Scientist: Which surface of the target, a Sel1 repeat family protein from Hyphomicrobiales, does this nanobody cover?

Colleague: A helical face rich in methionine and leucine, bordered by charged side chains and loops. The structures and binding changes we discuss all come from prediction, not measurement.

Scientist: Here are the sequences, numbered straight along each chain rather than by an antibody scheme.

Target: MIRSATLPRPAVEKGTSAEMLFHLGMMYRLGREVERNYVTAHKWFNIAALKGSHEARRCRCEISREMTAPEIAEAQRQARDWISLH

Starting nanobody: EVQLAESGGGLVEPGGSLRLSCAASGRIRGILYMGWGRQAPGKQRELVATIFSDGQKLYVDSVKGRFTISRDNAKNTVYLQMNSLKPEDTAVYYCNAMRRINKGTYEYSWGQGTQVTVSS

The predicted pose of the binder on its target:
């Protein structure tokens, strides 16, 4: 099922600010507008943190305590993939 | 807490327009984003549009080009201009907001909803 037709890849282009990426992470963390997905949330927090978001760095740490090591590894892989394309 | 007051719903003919409004009041400091979701009968609630604190906007594909989200910062109000309405847009439209209360603590709020009906 597609949770949100516009949110996945096309809505997050290169040049997207650290602030918007942090907010996307929160959207997936809370699961109110889209289906909750901690792997996707962690991915966006990772990228936002690299772009300078201190809040994303903190939120990444917070949700990591509720994630398995394989989930964290997958989130990191997805973040690297996104960065390599953007 | 954030209180969300929605208005602007109604009955409209296909091709018509409506403008929804959502005024935020109460503890509005720290709002990270506001937006709109909708729920048609028998369907799951879906994202419609979101405006972020930095002014960036997201839309679901089905409304791109027809709907525009905007914000009046002086009034803490977001608007959804809905043009070229179709029967498929019939739903209860809910305003939402997400606010950071403090480090690590967030409050998510939904309005009561306003009915939009697009029918001949």
């Amino acid at each position: 099922m597609i949770r949100s037709a516009t949110l996945p890849r096309p809505a997050v282009e290169k040049g997207t600010s650290a602030e918007m990426l942090f907010h996307l992470g929160m959207m997936y963390r809370l699961g109110r507008e889209v289906e909750r997905n901690y792997v996707t949330a962690h991915k966006w927090f990772n990228i936002a943190a690299l772009k300078g978001s201190h809040e994303a760095r903190r939120c990444r740490c917070e949700i990591s305590r509720e994630m398995t090591a394989p989930e964290i590894a997958e989130a990191q892989r997805q973040a690297r993939d996104w960065i390599s394309l953007h | 807490e954030v209180q969300l007051a929605e208005s602007g719903g109604g009955l409209v003919e296909p091709g018509g327009s409506l403008r929804l409004s959502c005024a935020a009041s109460g503890r509005i400091r720290g709002i990270l984003y506001m937006g709109w979701g909708r729920q048609a009968p028998g369907k799951q609630r879906e994202l419609v549009a979101t405006i972020f604190s930095d002014g960036q906007k997201l839309y679901v594909d089905s409304v791109k080009g027809r709907f525009t989200i905007s914000r009046d910062n002086a009034k803490n109000t977001v608007y959804l201009q809905m043009n070229s309405l179709k029967p498929e847009d019939t739903a209860v439209y809910y305003c939402n907001a997400m606010r950071r209360i403090n480090k690590g603590t967030y409050e998510y709020s939904w309005g009561q909803g306003t009915q939009v009906t697009v029918s001949s």

The first variant is L32F/N96D. The binder's L32, in CDR1, rests on target H23, and its N96, in CDR3, grazes target E33. What happens?

Colleague: Predicted binding is weaker, with no reliable pose. Phenylalanine may be too bulky, or aspartate may repel E33.

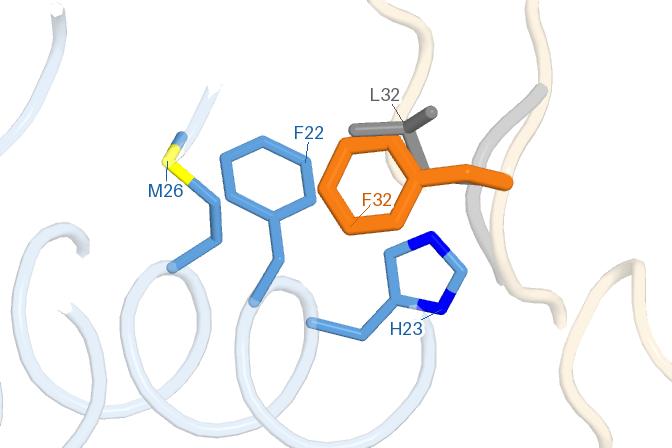
L32F overlaid on the earlier pose near target F22, H23 and M26, with the old side chain gray, the new one orange and target residues blue. These views use one predicted model apiece and draw its polar contacts as dashes; only those that persist from model to model count as bonds in the text.

Scientist: What about D54N/L58D in CDR2? D54 sits near the like charge of target E19, and L58 lies against target M20 and L24.

Colleague: The pair is computed to be unfavorable, and the binder's placement is uncertain. Putting a charge against a hydrophobic patch could outweigh any relief of repulsion.

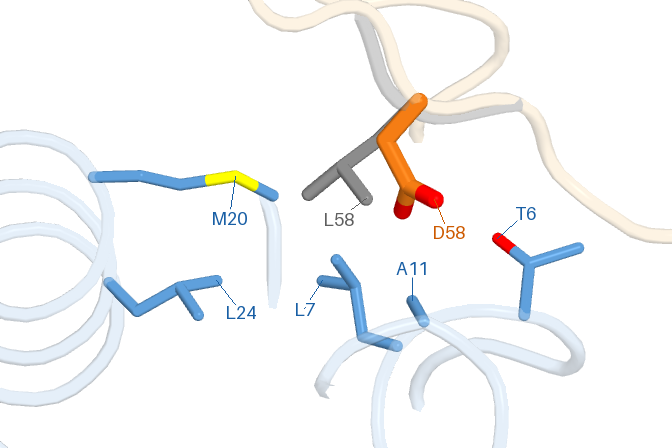
L58D overlaid on the earlier pose near target M20 and L24.

Scientist: And M98F/K103G in CDR3? M98 contacts target M26 and L30, while K103 brushes target R58.

Colleague: Predicted binding is about the same, so the starting design stays. F98 keeps M26 but loses L30, and G103 makes no lasting contact. Neither original side chain seems essential.

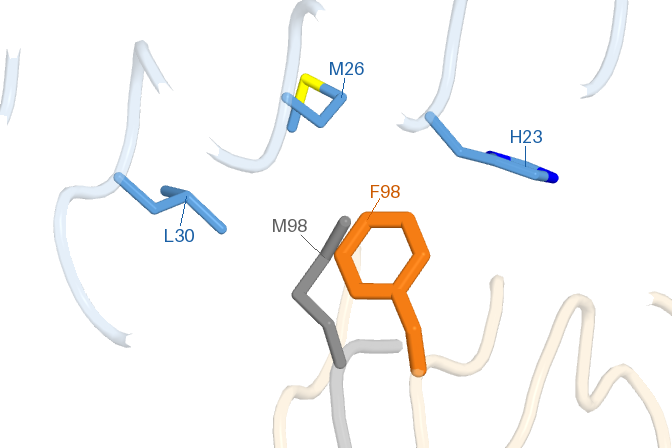
M98F with target H23, M26 and L30.

Scientist: Take D54Y/L58I/N96T, changing the residues beside target E19, on M20 and L24, and near E33, respectively.

Colleague: That is computed to be unfavorable, without a dependable pose. Isoleucine branches closer to the backbone than leucine and may fit less well, but any of the three could be responsible.

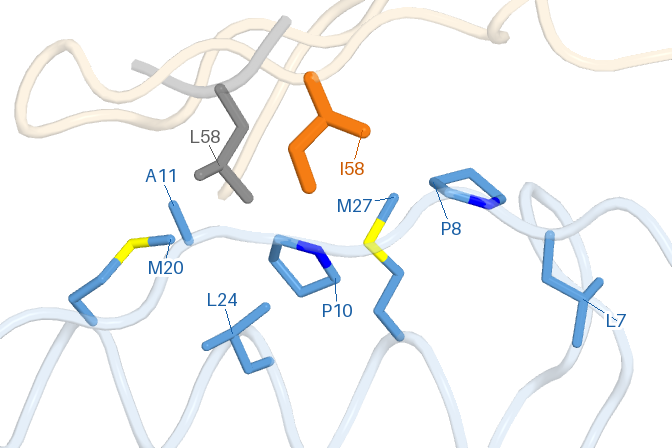
L58I with target M20, L24 and M27.

Scientist: How about Q56G/Y108D? Q56, in CDR2, hydrogen-bonds to target S17 and touches M20. Y108, in CDR3, lies against target R32 and E33, hydrogen-bonding to the latter.

Colleague: Predicted binding is weaker, and no clear pose emerges. Glycine cannot supply the side-chain bond, and aspartate would replace a broad ring with a negative charge beside E33. Either could hurt.

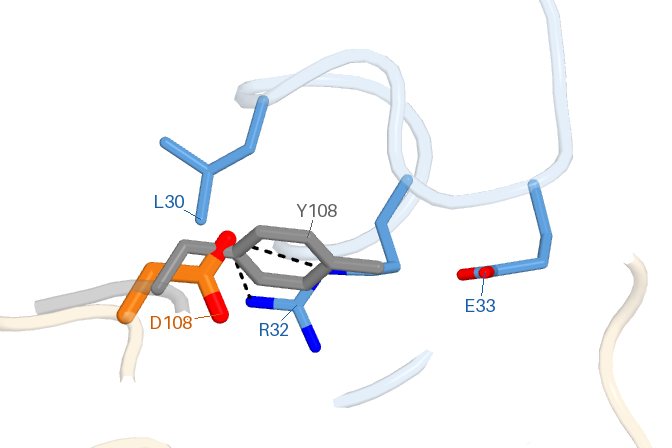
Y108D with target L30, R32 and E33.

Scientist: Then D54N/Q56E, at the aspartate near target E19 and the glutamine on target S17 and M20?

Colleague: Predicted binding is much stronger, making this the best design so far. N54 only skims S17 and E19. E56 hydrogen-bonds to both the side chain and backbone of S17 and keeps M20. The binder's framework also reaches a target loop, with E46 and S62 against P8 and D61 bonded to the backbone of R9. Moving the negative charge from beside E19 to where it can accept hydrogen bonds plausibly helps, though neither mutation is isolated.

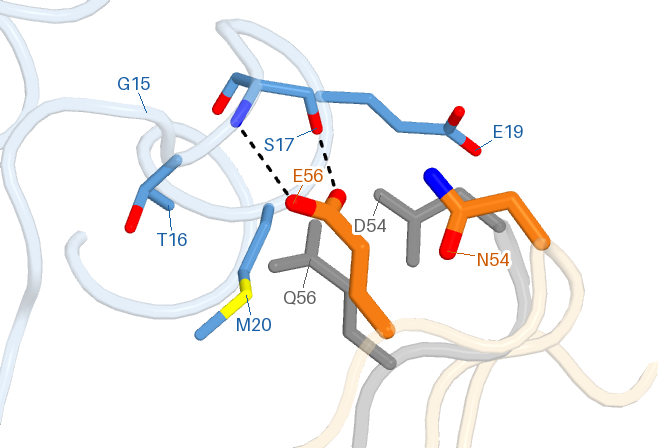
Q56E and D54N with target S17, E19 and M20.

Scientist: From that design, what does Y33R/Y59I do? The binder's Y33, in CDR1, covers target H23 and M27 and hydrogen-bonds to target E33. Its Y59, in CDR2, shares a backbone hydrogen bond with target A11.

Colleague: It is computed to be unfavorable. R33 keeps H23 and M27 and forms a salt bridge with E33, but I59 loses the backbone bond, and the binder's D61 and S62 release the target loop. Those losses may outweigh the salt bridge.

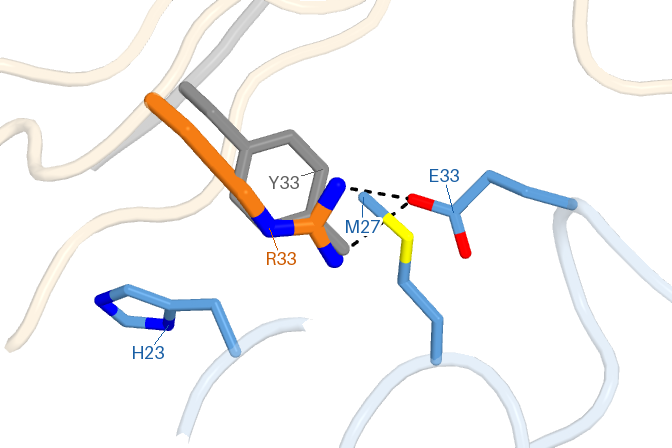
Y33R with target H23, M27 and E33.

Scientist: And Y33N/Y106V? Besides the tyrosine on target H23, M27 and E33, it changes a CDR3 tyrosine that rests on target M26 and hydrogen-bonds to E55.

Colleague: Predicted binding is far weaker, with no trustworthy pose. Both replacements are probably too short to cover the helix as the rings do.

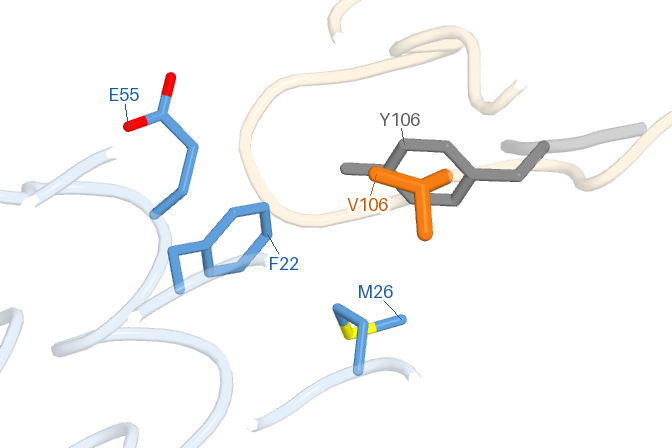
Y106V with target F22, M26 and E55.

Scientist: What of S53D/L58F? S53, in CDR2, grazes target E19, and L58 now sits on target P10 and M20.

Colleague: Predicted binding is weaker. The pose shifts, D53 has no stable contact, and F58 lies on M20 and L24. The binder's E46 and V60 lose target P8, and Y59 loses its bond to A11. The larger ring may displace that loop, or the aspartate may be avoiding E19.

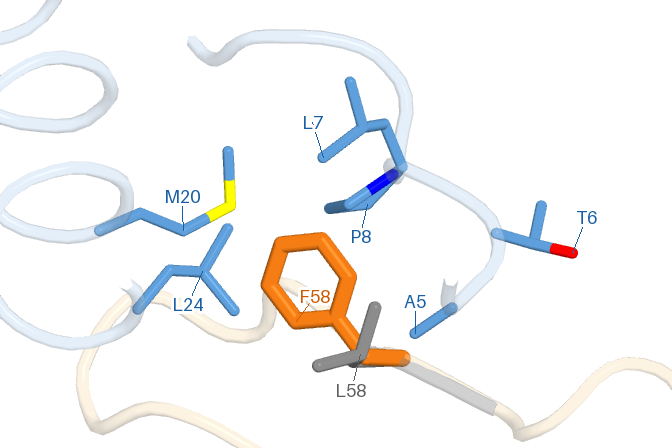
L58F near target P8, M20 and L24, with the old binder overlaid on the new pose.

Scientist: Consider N54L/E56N. N54 skims target S17 and E19, while E56 bonds to S17 and touches M20.

Colleague: The combination is computed to be highly unfavorable, and the pose is unresolved. Asparagine may be too short to reproduce the bonds of E56, and leucine brings a nonpolar group to a polar edge.

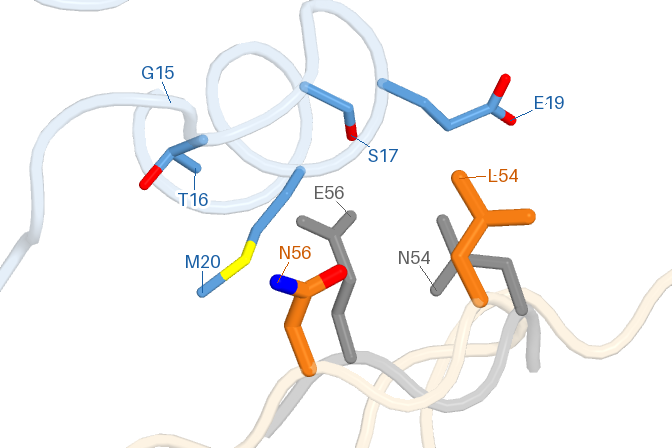
E56N and N54L with target S17, E19 and M20.

Scientist: What about L32Y/L58S, replacing the leucine on target H23 and the one on target P10 and M20?

Colleague: Predicted binding is much weaker, with no reliable placement. A ring may again crowd binder position 32, while serine would offer M20 little hydrophobic cover.

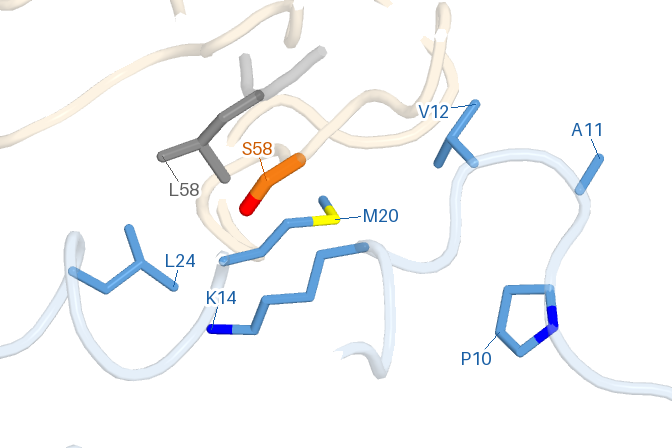
L58S with target P10, M20 and L24.

Scientist: And Y33N/K57Y? Y33 holds target H23, M27 and E33, whereas K57, in CDR2, just brushes target M20.

Colleague: This is computed to be strongly unfavorable and gives no convincing pose. Both variants containing Y33N fare badly, which points toward the lost ring, although each has a second mutation.

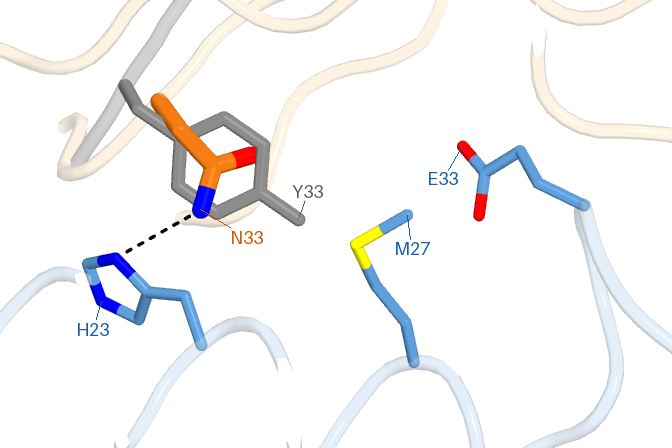
Y33N with target H23, M27 and E33.

Scientist: Take Y33F/S53R, at that same tyrosine and the serine grazing target E19.

Colleague: Predicted binding is far weaker. F33 retains only H23, losing M27 and the bond to E33. R53 forms a salt bridge with E19 and the binder's N96 bonds to E33, but its D61 and S62 leave the target loop. The tyrosine hydroxyl may help position the ring, and the new salt bridge evidently does not compensate.

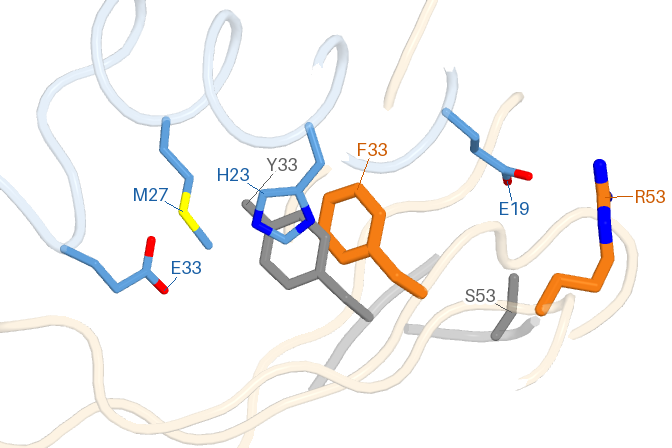
Y33F and S53R with target E19, H23, M27 and E33.

Scientist: How does Y106F/Y108L fare? Y106 meets target M26 and E55, and Y108 lies on target R32 and E33.

Colleague: It is computed to be very unfavorable, leaving the pose in doubt. Position 106 loses its hydrogen-bonding hydroxyl and position 108 its flat ring, and either might matter.

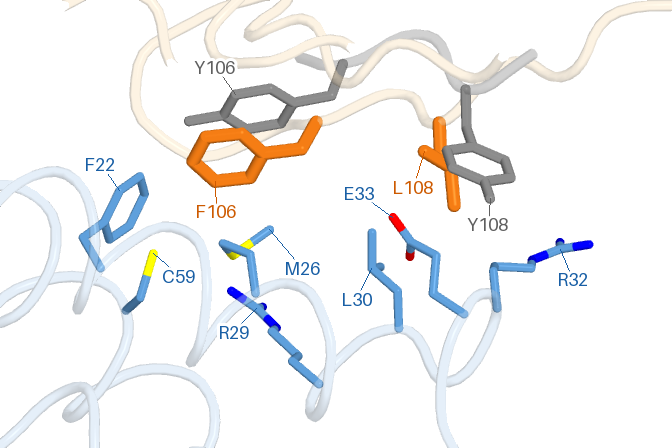
Y106F and Y108L with target F22, M26, R32 and E33.

Scientist: And S53D/Y59R, at the serine near target E19 and the tyrosine whose backbone bonds to target A11?

Colleague: Predicted binding is much weaker. R59 keeps that bond, but D53 sits close to E19. The binder's E56 stops packing against S17, and its D61 and S62 lose the loop. Repulsion between the two acids is a plausible contributor.

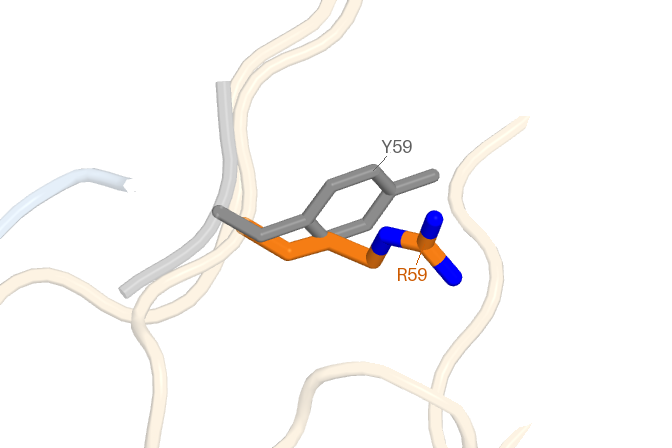
Y59R, with no target residue close enough to be drawn.

Scientist: What about L32A/G104I? L32 rests on target H23, and G104, in CDR3, has no consistent target contact.

Colleague: Predicted binding is much stronger, and this becomes the best design so far. A32 hardly reaches H23, I104 makes no steady contact, and the binder's Y106 loses its bond to target E55. These contacts do not explain the gain. Relief of crowding would fit the results with rings at position 32, but isoleucine could also restrict the flexibility of CDR3.

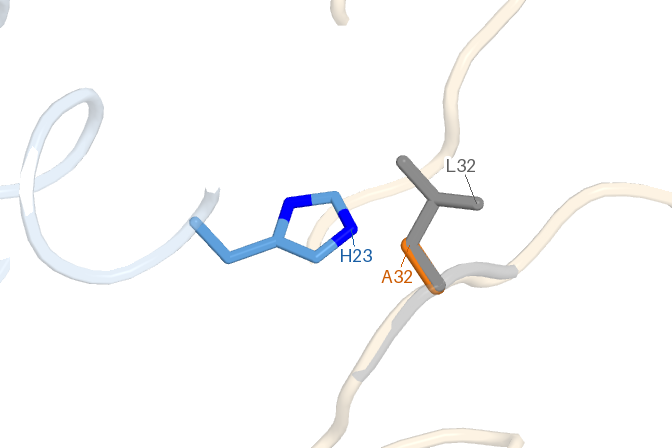
L32A with target H23.

Scientist: Building on that, take M98A/I101T/K103P in CDR3. M98 now only grazes target H23, I101 has no regular contact, and K103 brushes target R58.

Colleague: The trio is computed to be favorable and is carried forward. A98 and T101 make no lasting contacts, and P103 skims target F22 and E55. Their neighbors change more: the binder's R100 gives up its salt bridge with E55 and packs against F22, while I104 gains F22 and R58. Proline may help shape the loop for this packing, though the credit cannot be divided.

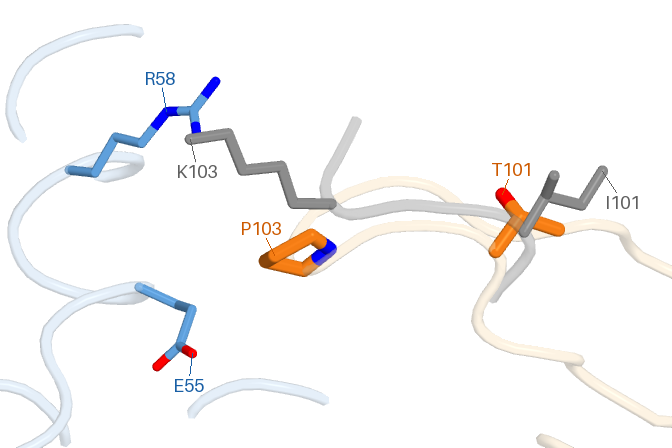
K103P and I101T with target E55 and R58.

Scientist: And Y59D/I104L/Y108F? Y59 has its backbone bond to target A11, I104 lies on target F22, E55, R58 and C59, and Y108 on target R32 and E33.

Colleague: Predicted binding is weaker. All those contacts persist, and F108 adds target L30, so the contacts leave the decline unexplained.

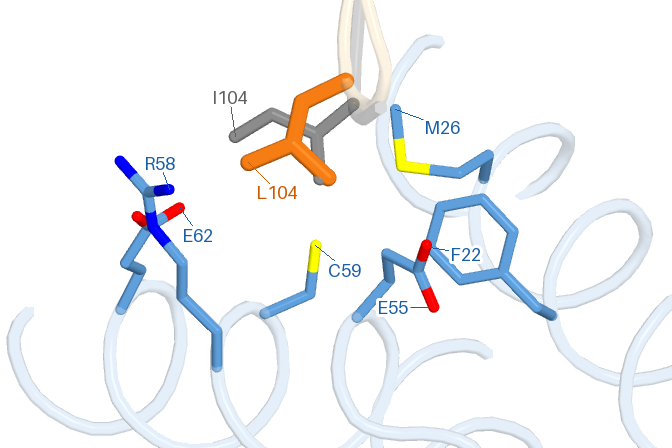
I104L with target F22, E55, R58 and C59.

Scientist: What about L58F/Y106G? L58 contacts target P10 and M20, and Y106 now covers target H23 and M26 and hydrogen-bonds to H23.

Colleague: That is computed to be highly unfavorable, with no credible pose. Glycine removes a central ring entirely, and phenylalanine may again fit poorly at position 58.

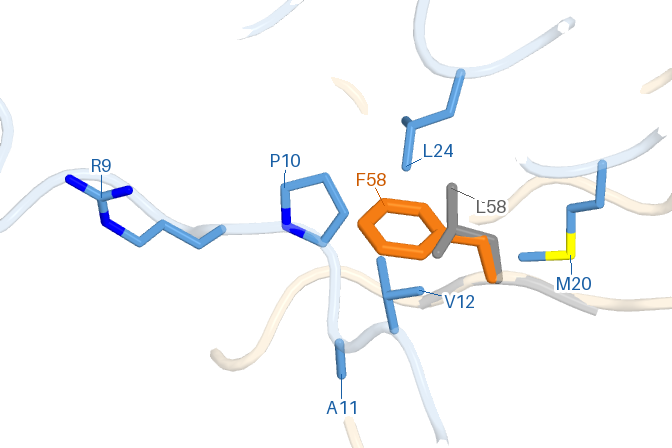
L58F overlaid on the earlier pose near target P10, M20 and L24.

Scientist: Which design is best overall?

Colleague: The one carrying L32A/D54N/Q56E/M98A/I101T/K103P/G104I. Its predicted binding is much stronger than the starting design's, and its interface is modelled with confidence.

Final nanobody: EVQLAESGGGLVEPGGSLRLSCAASGRIRGIAYMGWGRQAPGKQRELVATIFSNGEKLYVDSVKGRFTISRDNAKNTVYLQMNSLKPEDTAVYYCNAARRTNPITYEYSWGQGTQVTVSS

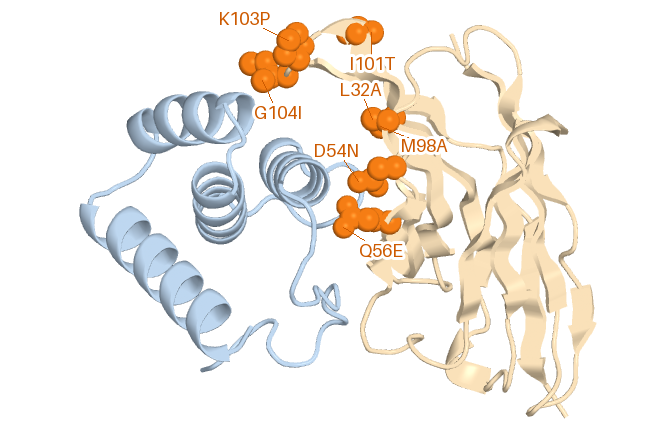
The final complex, with the target pale blue, the binder pale orange and side chains that differ from the start as orange spheres.

Scientist: So what does this target want from a binder?

Colleague: The predictions favor aromatic and hydrophobic cover over target M20, H23, M26 and M27, supplied by the binder's Y33, F52, L58 and Y106. The hydroxyls of Y33 and Y106 bond to target E33 and H23, and the ring of Y108 lies on target R32 and E33. Near target S17 and E19, they favor neutral, polar N54 with E56 accepting hydrogen bonds. They also favor a small residue at binder position 32 and a CDR3 that sets I104 against target F22 and R58. Binder residues 59 to 62 hold the target's P8 to A11 loop, partly through backbone bonds, and K64 pairs with target E13.

They disfavor acids beside target E19, rings at binder position 32, replacing L58 or the contacting tyrosines, and salt bridges gained at the expense of that loop. Because every variant combines mutations, each single-position preference remains an inference.